User: The target is the head decoration protein from Deferribacterales.

Target sequence: MATVNGIIGHQTVTDKSVIDDRHPAVIRFKQFKADNGTIPAGEIVALDANGYVVSYDPASAATEATPVGVCIMDTDTSKDTIGNVVVHGTVIGKNLLTNGTASKPEETAALEANTLIWSF

Starting minibinder sequence: LRERVRRMLRETIEAARGYPEFEEQKRALEQSLELLDRVSPRALIFMAYYAVHVNEQMVRESDDPALRERARRQVRAFLREAEEMEQ

Here is the predicted structure of the unmutated complex.
């Protein structure tokens, strides 16, 4: 029998892979777009036209080009559409992702300009 | 599982009540409480650890010794419970 509890751990919430502890982190549960792949920890996220969480897309002409936060835990949207997003606080800039690859300085700047998140 | 997490969220919300510097965390926990019956077991475990994390923030950041002491007790109790639930 598989344990449903075996994969989170205290260190996932306090893990230095995404959250920088310089300032208190605020983490909200948000509805992710279903069947939209796996959104990895560290991914800068935005909202689609229906208000569902998707990856930030700097090339989009729509709401997907406006960051709203950072995904803190890998979220397989084919299995679970409620995930957690840092919406305020400090994050580890070198670990931020845009579409699965390391975020560029301008993408990090977009996050900081549109949210209450600062990268270090 | 859900009832233990519900209690952790409620107790953390109550500890933060009346402290404006933790209002945003309190509201995030209130949102978690609203979603409690609709989330996966994995998300419930995260909620428990986030309650621990908010209490740790209150220990670290509050100027009020009474809040720090209450939060410290909750960190100890809730961390043990979260780890037991994850097993």
């Amino acid at each position: 029998m598989a344990t449903v509890n075996g994969i989170i751990g205290h260190q996932t919430v306090t893990d230095k892979s995404v959250i920088d502890d310089r300032h208190p982190a605020v983490i909200r549960f948000k509805q992710f777009k279903a069947d939209n792949g796996t959104i990895p920890a560290g991914e800068i996220v935005a909202l689609d036209a229906n208000g569902y969480v998707v990856s930030y897309d700097p090339a989009s002409a729509a709401t997907e080009a406006t960051p709203v936060g950072v995904c803190i835990m890998d979220t397989d949207t084919s299995k679970d559409t409620i995930g957690n997003v840092v919406v305020h606080g400090t994050v580890i800039g070198k670990n931020l992702l845009t579409n699965g690859t390391a975020s560029k300085p301008e993408e990090t700047a977009a996050l900081e300009a549109n949210t209450l998140i600062w990268s270090f | 599982l859900r009832e233990r997490v519900r209690r952790m969220l409620r107790e953390t919300i109550e500890a933060a009540r009346g402290y404006p510097e933790f209002e945003e965390q309190k509201r995030a926990l209130e949102q978690s409480l609203e979603l409690l019956d609709r989330v996966s077991p994995r998300a419930l475990i995260f909620m428990a650890y986030y309650a621990v994390h908010v209490n740790e923030q209150m220990v670290r950041e509050s100027d009020d010794p009474a809040l720090r002491e209450r939060a410290r007790r909750q960190v100890r109790a809730f961390l043990r419970e979260a780890e037991e639930m994850e097993q």

Expert: All structures and binding outcomes here come from computation, not from experiment.

User: What does mutating the binder's phenylalanine 46 to glutamine do?

Expert: Predicted affinity increases, and this mutant becomes the template, the design on which further mutations are made. In helix 3, Phe46 lies against the target's Val13, Ile27, Phe29, Ile72, Met73 and Asn84. Glutamine keeps only Phe29 and Met73, while the binder shifts and its Arg38 reaches target Ile82. The contacts alone do not explain the gain.

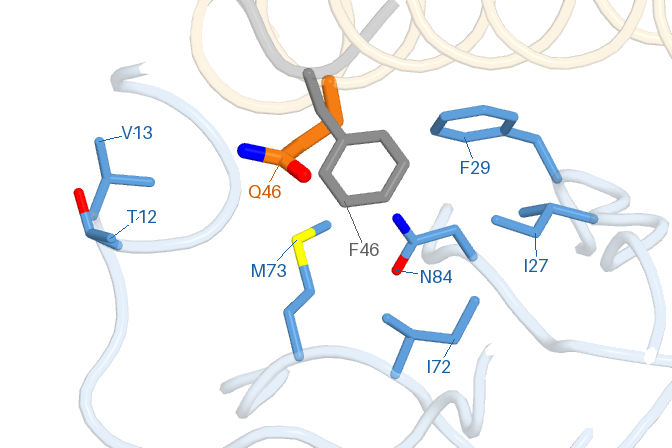
Phenylalanine 46 (gray) to glutamine (orange), with target residues in blue, including Phe29 and Met73. Dashes in these pictures mark polar contacts in a single prediction; only those that persist from model to model count as bonds in the text.

User: And arginine 42 to histidine?

Expert: This mutant is predicted to bind more weakly. Either side chain touches target Met73 from helix 3, but histidine loses the hydrogen bond to the backbone of target Asp74, and the binder moves. Arginine's reach probably matters.

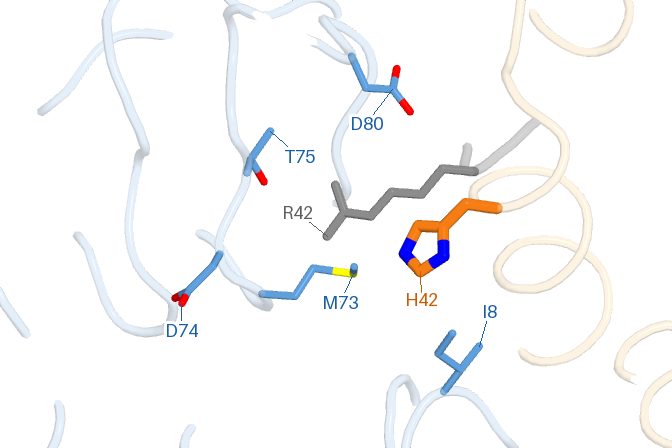
Arginine 42 to histidine, beside target Met73 and Asp74.

User: What about arginine 60 to lysine?

Expert: Predicted binding is essentially unchanged, so the template keeps arginine. Arg60, in helix 3, rests on target Val4, whereas lysine only grazes target Asp21. The Val4 contact seems to contribute little.

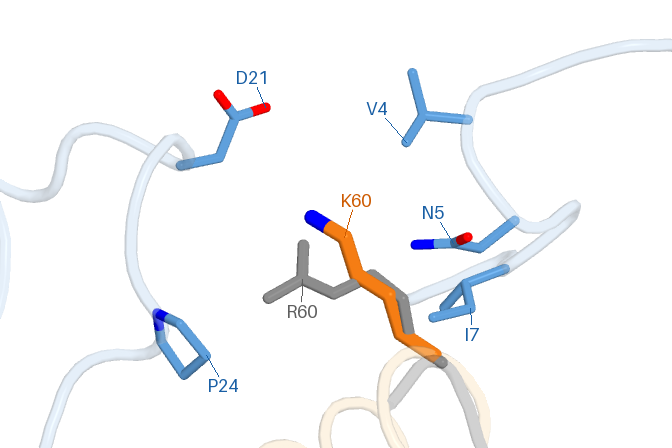
Arginine 60 to lysine, near target Val4 and Asp21.

User: How does histidine 53 to tryptophan fare?

Expert: Predicted affinity decreases. His53, in helix 3, just brushes target Ala25, while tryptophan spreads across the target's His10, Val13, Ile19, Ala25 and Ile27. However, the binder repositions, and its Leu35 and Arg38 leave target Ile82. The larger ring may gain local packing at the expense of the fit elsewhere.

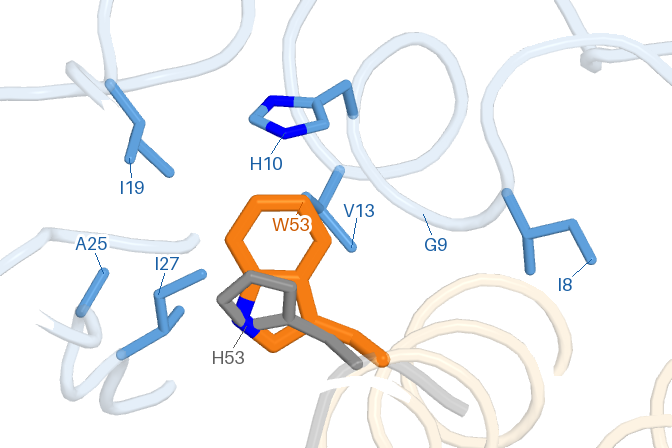
Histidine 53 to tryptophan, among target His10, Val13, Ala25 and Ile27.

User: What happens with valine 39 to tryptophan?

Expert: Predicted binding is far weaker. Val39 sits in the loop between helices 2 and 3, against target Ile82. With tryptophan, no reliable bound arrangement emerges, which suggests there is too little room for so large a ring.

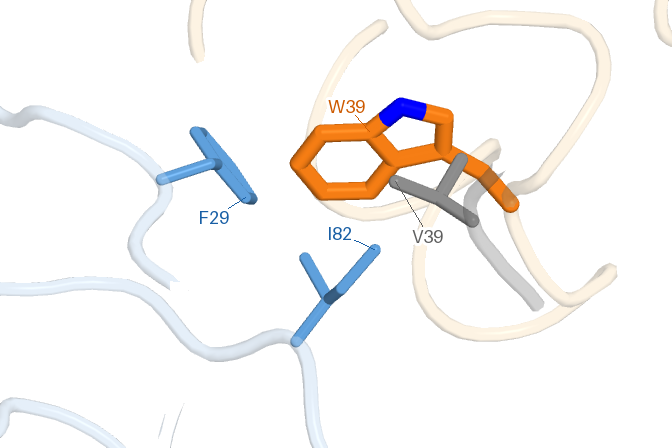
Valine 39 to tryptophan, with target Phe29 and Ile82.

User: And glutamate 24 to tyrosine, in helix 2?

Expert: The mutation is predicted to be damaging. Glu24 contacts target Val26 and His88 and hydrogen-bonds to the latter. Tyrosine still touches His88 but gives up both the bond and Val26. A new hydrogen bond from binder His53 to the backbone of target Ala25 apparently does not compensate.

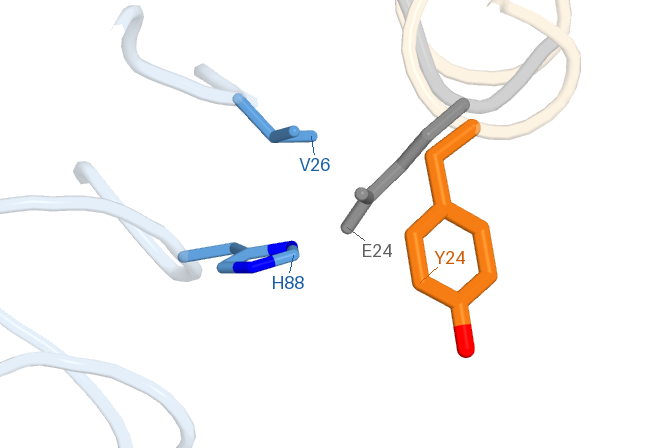
Glutamate 24 to tyrosine, beside target Val26 and His88.

User: What does serine 32 to glutamine do?

Expert: Predicted binding is reduced. Ser32, in helix 2, scarcely reaches target Phe29. Glutamine packs against that ring, but the binder shifts, separating its Gln31 from target Arg28 and its Leu35 from target Ile82. The longer side chain may push the helix out of place.

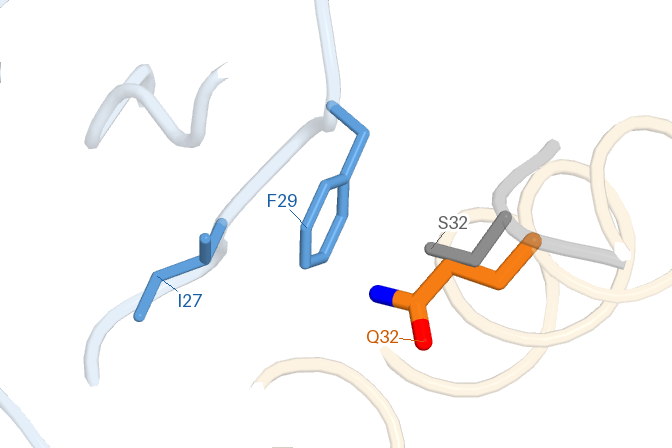
Serine 32 to glutamine, near target Ile27 and Phe29.

User: How about glutamate 24 to glutamine?

Expert: Predicted affinity decreases. Glutamine retains the contact with target Val26 and the hydrogen bond to target His88, but no longer packs against the histidine, and the pose changes. Since both neutral replacements fall short, glutamate's negative charge may be useful here.

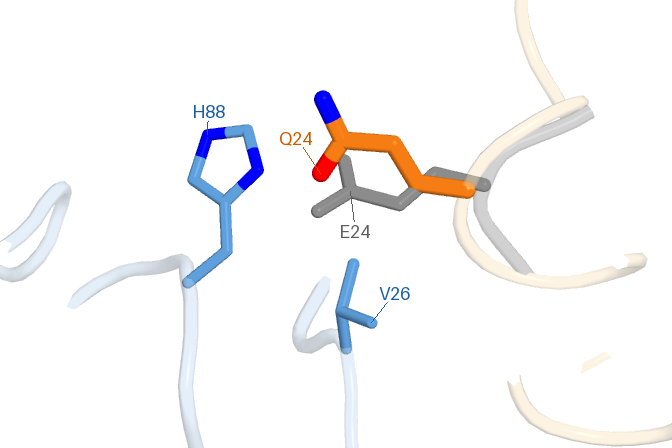
Glutamate 24 to glutamine, with target Val26 and His88.

User: And alanine 43 to lysine?

Expert: The mutant is predicted to bind more weakly. Ala43, in helix 3, lightly touches target Phe29 and Ile82. Lysine meets target Phe29 and Gly83 and forms a salt bridge with target Asp80, but binder Arg42 loses its hold on target Met73 and Asp74. The added charge and length may displace this neighbor.

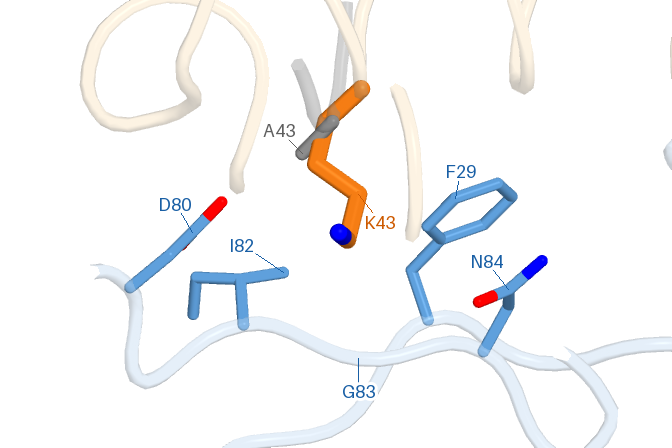
Alanine 43 to lysine, near target Phe29, Asp80 and Gly83.

User: What comes of alanine 28 to tyrosine?

Expert: Predicted affinity decreases sharply. From helix 2, Ala28 skims the target strand at Val26, Ile27 and Arg28. The mutant cannot be placed with confidence, so alanine's light contact probably reflects a tight space rather than a cavity to fill.

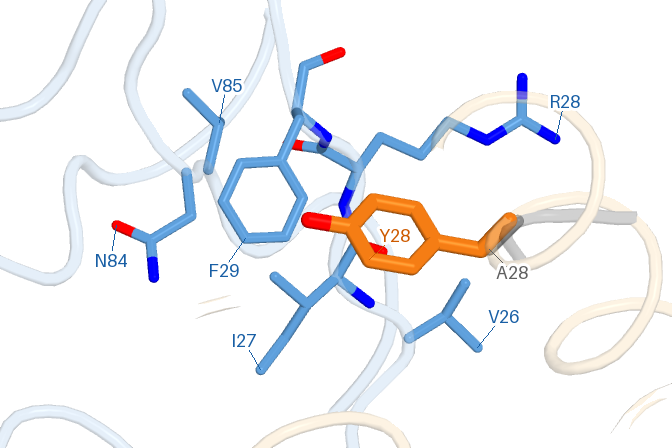
Alanine 28 to tyrosine, overlaid on the template's pose beside target Val26, Ile27 and Arg28.

User: What about tyrosine 50 to isoleucine?

Expert: Predicted binding is weaker. Tyr50, in helix 3, lies against target Ile27 and hydrogen-bonds to its backbone. Isoleucine touches target Ile27, Phe29 and Asn84, but its hydrocarbon side chain cannot make that bond, a likely cost. The binder also moves, losing packing against target Arg28, Met73 and Ile82.

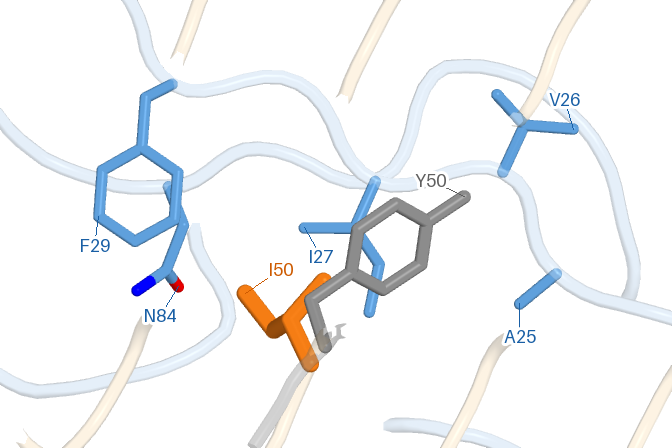
Tyrosine 50 to isoleucine, with target Ile27, Phe29 and Asn84.

User: And alanine 28 to valine together with leucine 35 to phenylalanine?

Expert: The pair is predicted to be severely damaging. In the template, Ala28 sits close to the target strand, and Leu35 rests on target Phe29 and Ile82. Enlarging both helix 2 residues leaves no dependable model of the complex. Crowding is plausible, but neither mutation can be blamed alone.

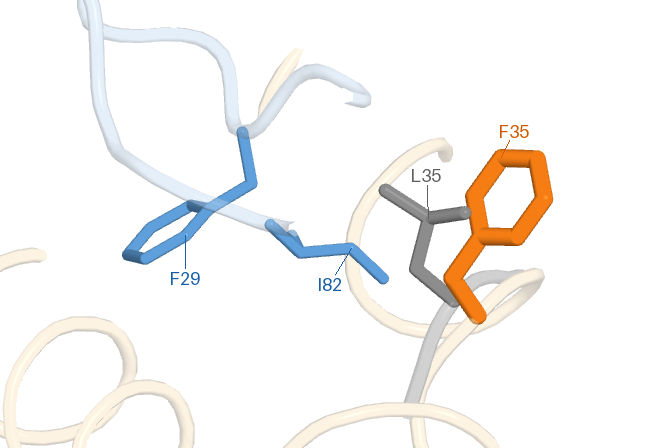
Leucine 35 to phenylalanine, overlaid on the template's pose near target Phe29 and Ile82.

User: What about tyrosine 50 to glutamine?

Expert: Predicted binding is stronger, and Gln50 joins Gln46 in the template. Glutamine preserves the hydrogen bond to the backbone of target Ile27 while its packing moves to target Phe29. Binder His53 also bonds to the backbone of target Ala25, and binder Leu79 meets target His10. Set beside isoleucine, this suggests the position needs a polar group able to pair with the strand's backbone.

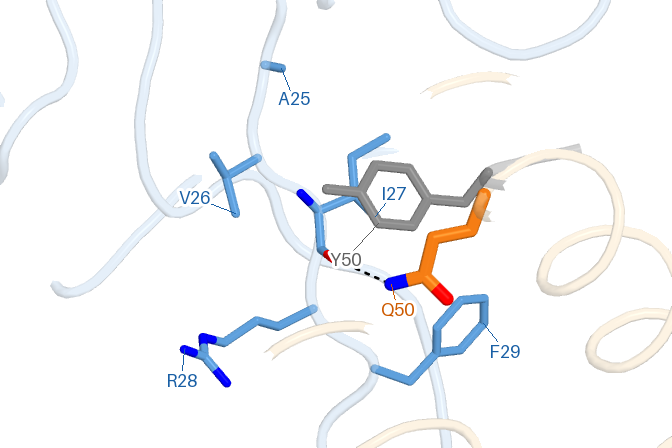
Tyrosine 50 to glutamine, alongside target Ala25, Ile27 and Phe29.

User: How does arginine 27 to glutamate fare?

Expert: It is predicted to be tolerated, with no clear gain, and is not carried forward. Both side chains in this helix 2 position only graze target Arg28, perhaps too loosely for the charge reversal to matter.

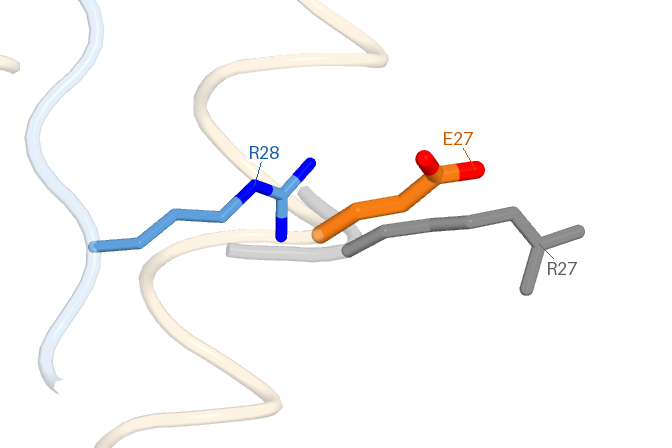
Arginine 27 to glutamate, beside target Arg28.

User: And glutamine 46 to tryptophan?

Expert: Predicted affinity decreases. Tryptophan keeps glutamine's contacts with target Phe29 and Met73 and adds the target's Thr12, Val13, Ile72 and Asn84. Like phenylalanine, it touches more yet fares worse, so a slimmer, polar side chain seems to suit this site.

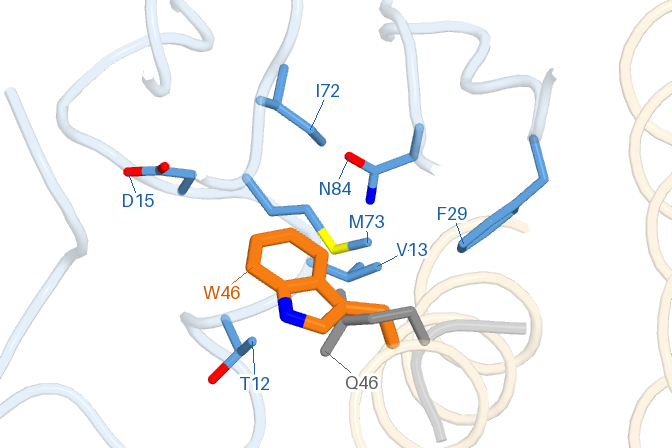
Glutamine 46 to tryptophan, among target Val13, Phe29, Met73 and Asn84.

User: What does tyrosine 49 to histidine do?

Expert: Predicted binding is about the same, and tyrosine stays. Tyr49, in helix 3, leans on target His10, whereas histidine finds no lasting partner. As the binder shifts, gains such as a hydrogen bond from its Gln46 to target Asn84 may offset lost packing on target His10 and Ile82.

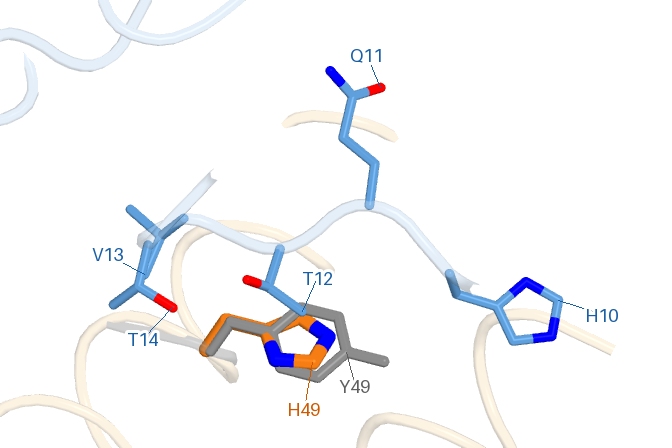
Tyrosine 49 to histidine, near target His10 and Thr12.

User: How about valine 39 to alanine with glutamine 57 to valine?

Expert: This mutant is predicted to bind much more tightly, and both mutations enter the template. Ala39 retains little of valine's contact with target Ile82. Val57, in helix 3, stays against target Pro24 but lacks glutamine's hydrogen bond to the backbone of target Ala25. Binder Gln25 now bonds to that backbone, while binder Leu35 and His53 gain target Lys30 and Ile27, respectively. Smaller side chains may let the helices settle better, though the separate contributions are unknown.

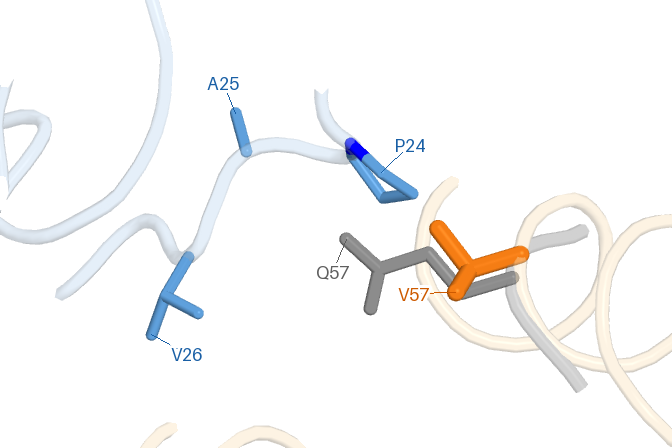
Glutamine 57 to valine, beside target Pro24 and Ala25.

User: And glutamate 86 to arginine?

Expert: Predicted affinity holds about level, so the template keeps glutamate. Glu86, in helix 4, only brushes target Ile8 and Gly9, and arginine makes no persistent contact. Binder Tyr49 also leaves target His10, suggesting that this edge of the interface is forgiving.

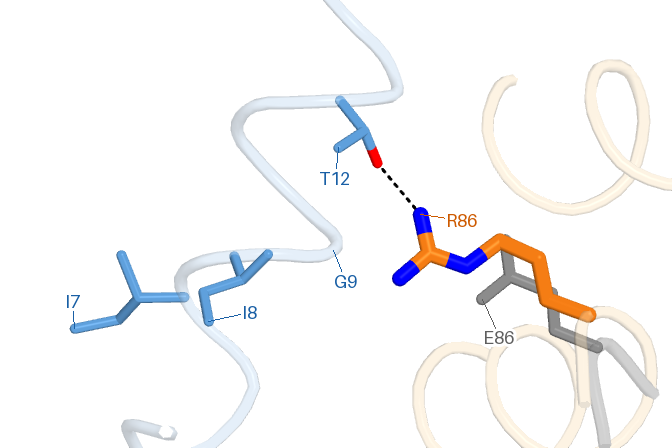
Glutamate 86 to arginine, near target Ile8 and Gly9.

User: What happens with serine 32 to valine plus alanine 43 to phenylalanine?

Expert: Predicted binding is greatly reduced. Both small residues lie at the margin of target Phe29, and the mutant has no trustworthy docked position. Crowding would agree with the glutamine and lysine mutants at these positions, but the two effects cannot be separated.

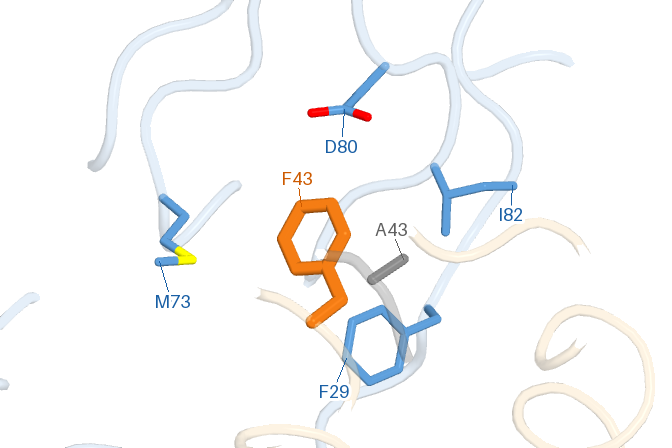
Alanine 43 to phenylalanine, with target Phe29, Met73, Asp80 and Ile82.

User: Which design ranks highest overall?

Expert: It combines valine 39 to alanine, phenylalanine 46 to glutamine, tyrosine 50 to glutamine and glutamine 57 to valine. Its predicted binding is far stronger than the starting design's, and its interface is modelled with confidence.

Final sequence: LRERVRRMLRETIEAARGYPEFEEQKRALEQSLELLDRASPRALIQMAYQAVHVNEVMVRESDDPALRERARRQVRAFLREAEEMEQ

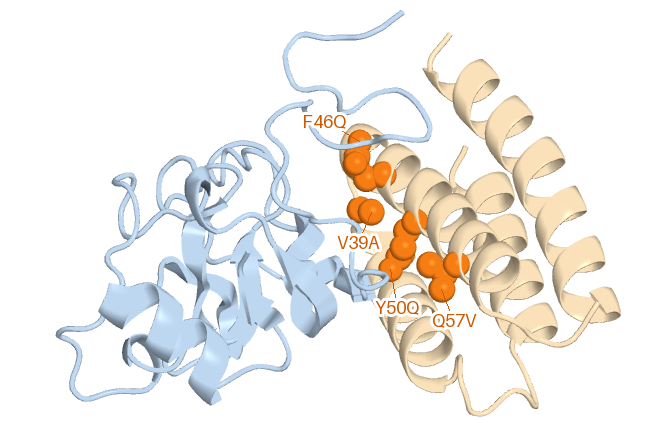
The final complex, with the target pale blue, the binder pale orange and the mutated side chains as orange spheres.

User: What does this target want from a binder?

Expert: The predictions favor packing around target Phe29, supplied by binder Leu35, Gln46, Met47 and Gln50, with glutamine preferred over the aromatic residues tried at 46 and 50. They also favor side chains that hydrogen-bond to the target's backbone: binder Gln50 to Ile27, Arg42 to Asp74, and Gln25 and His53 to Ala25. Glutamate is the preferred residue at 24, facing target His88.

Small side chains are favored at binder positions 28, 32 and 43, as is alanine at 39 combined with valine at 57 against target Pro24. The predictions argue against adding bulk at 28, 32, 39 and 43, and against tryptophan at 46 or 53, where extra contacts come with weaker predicted binding.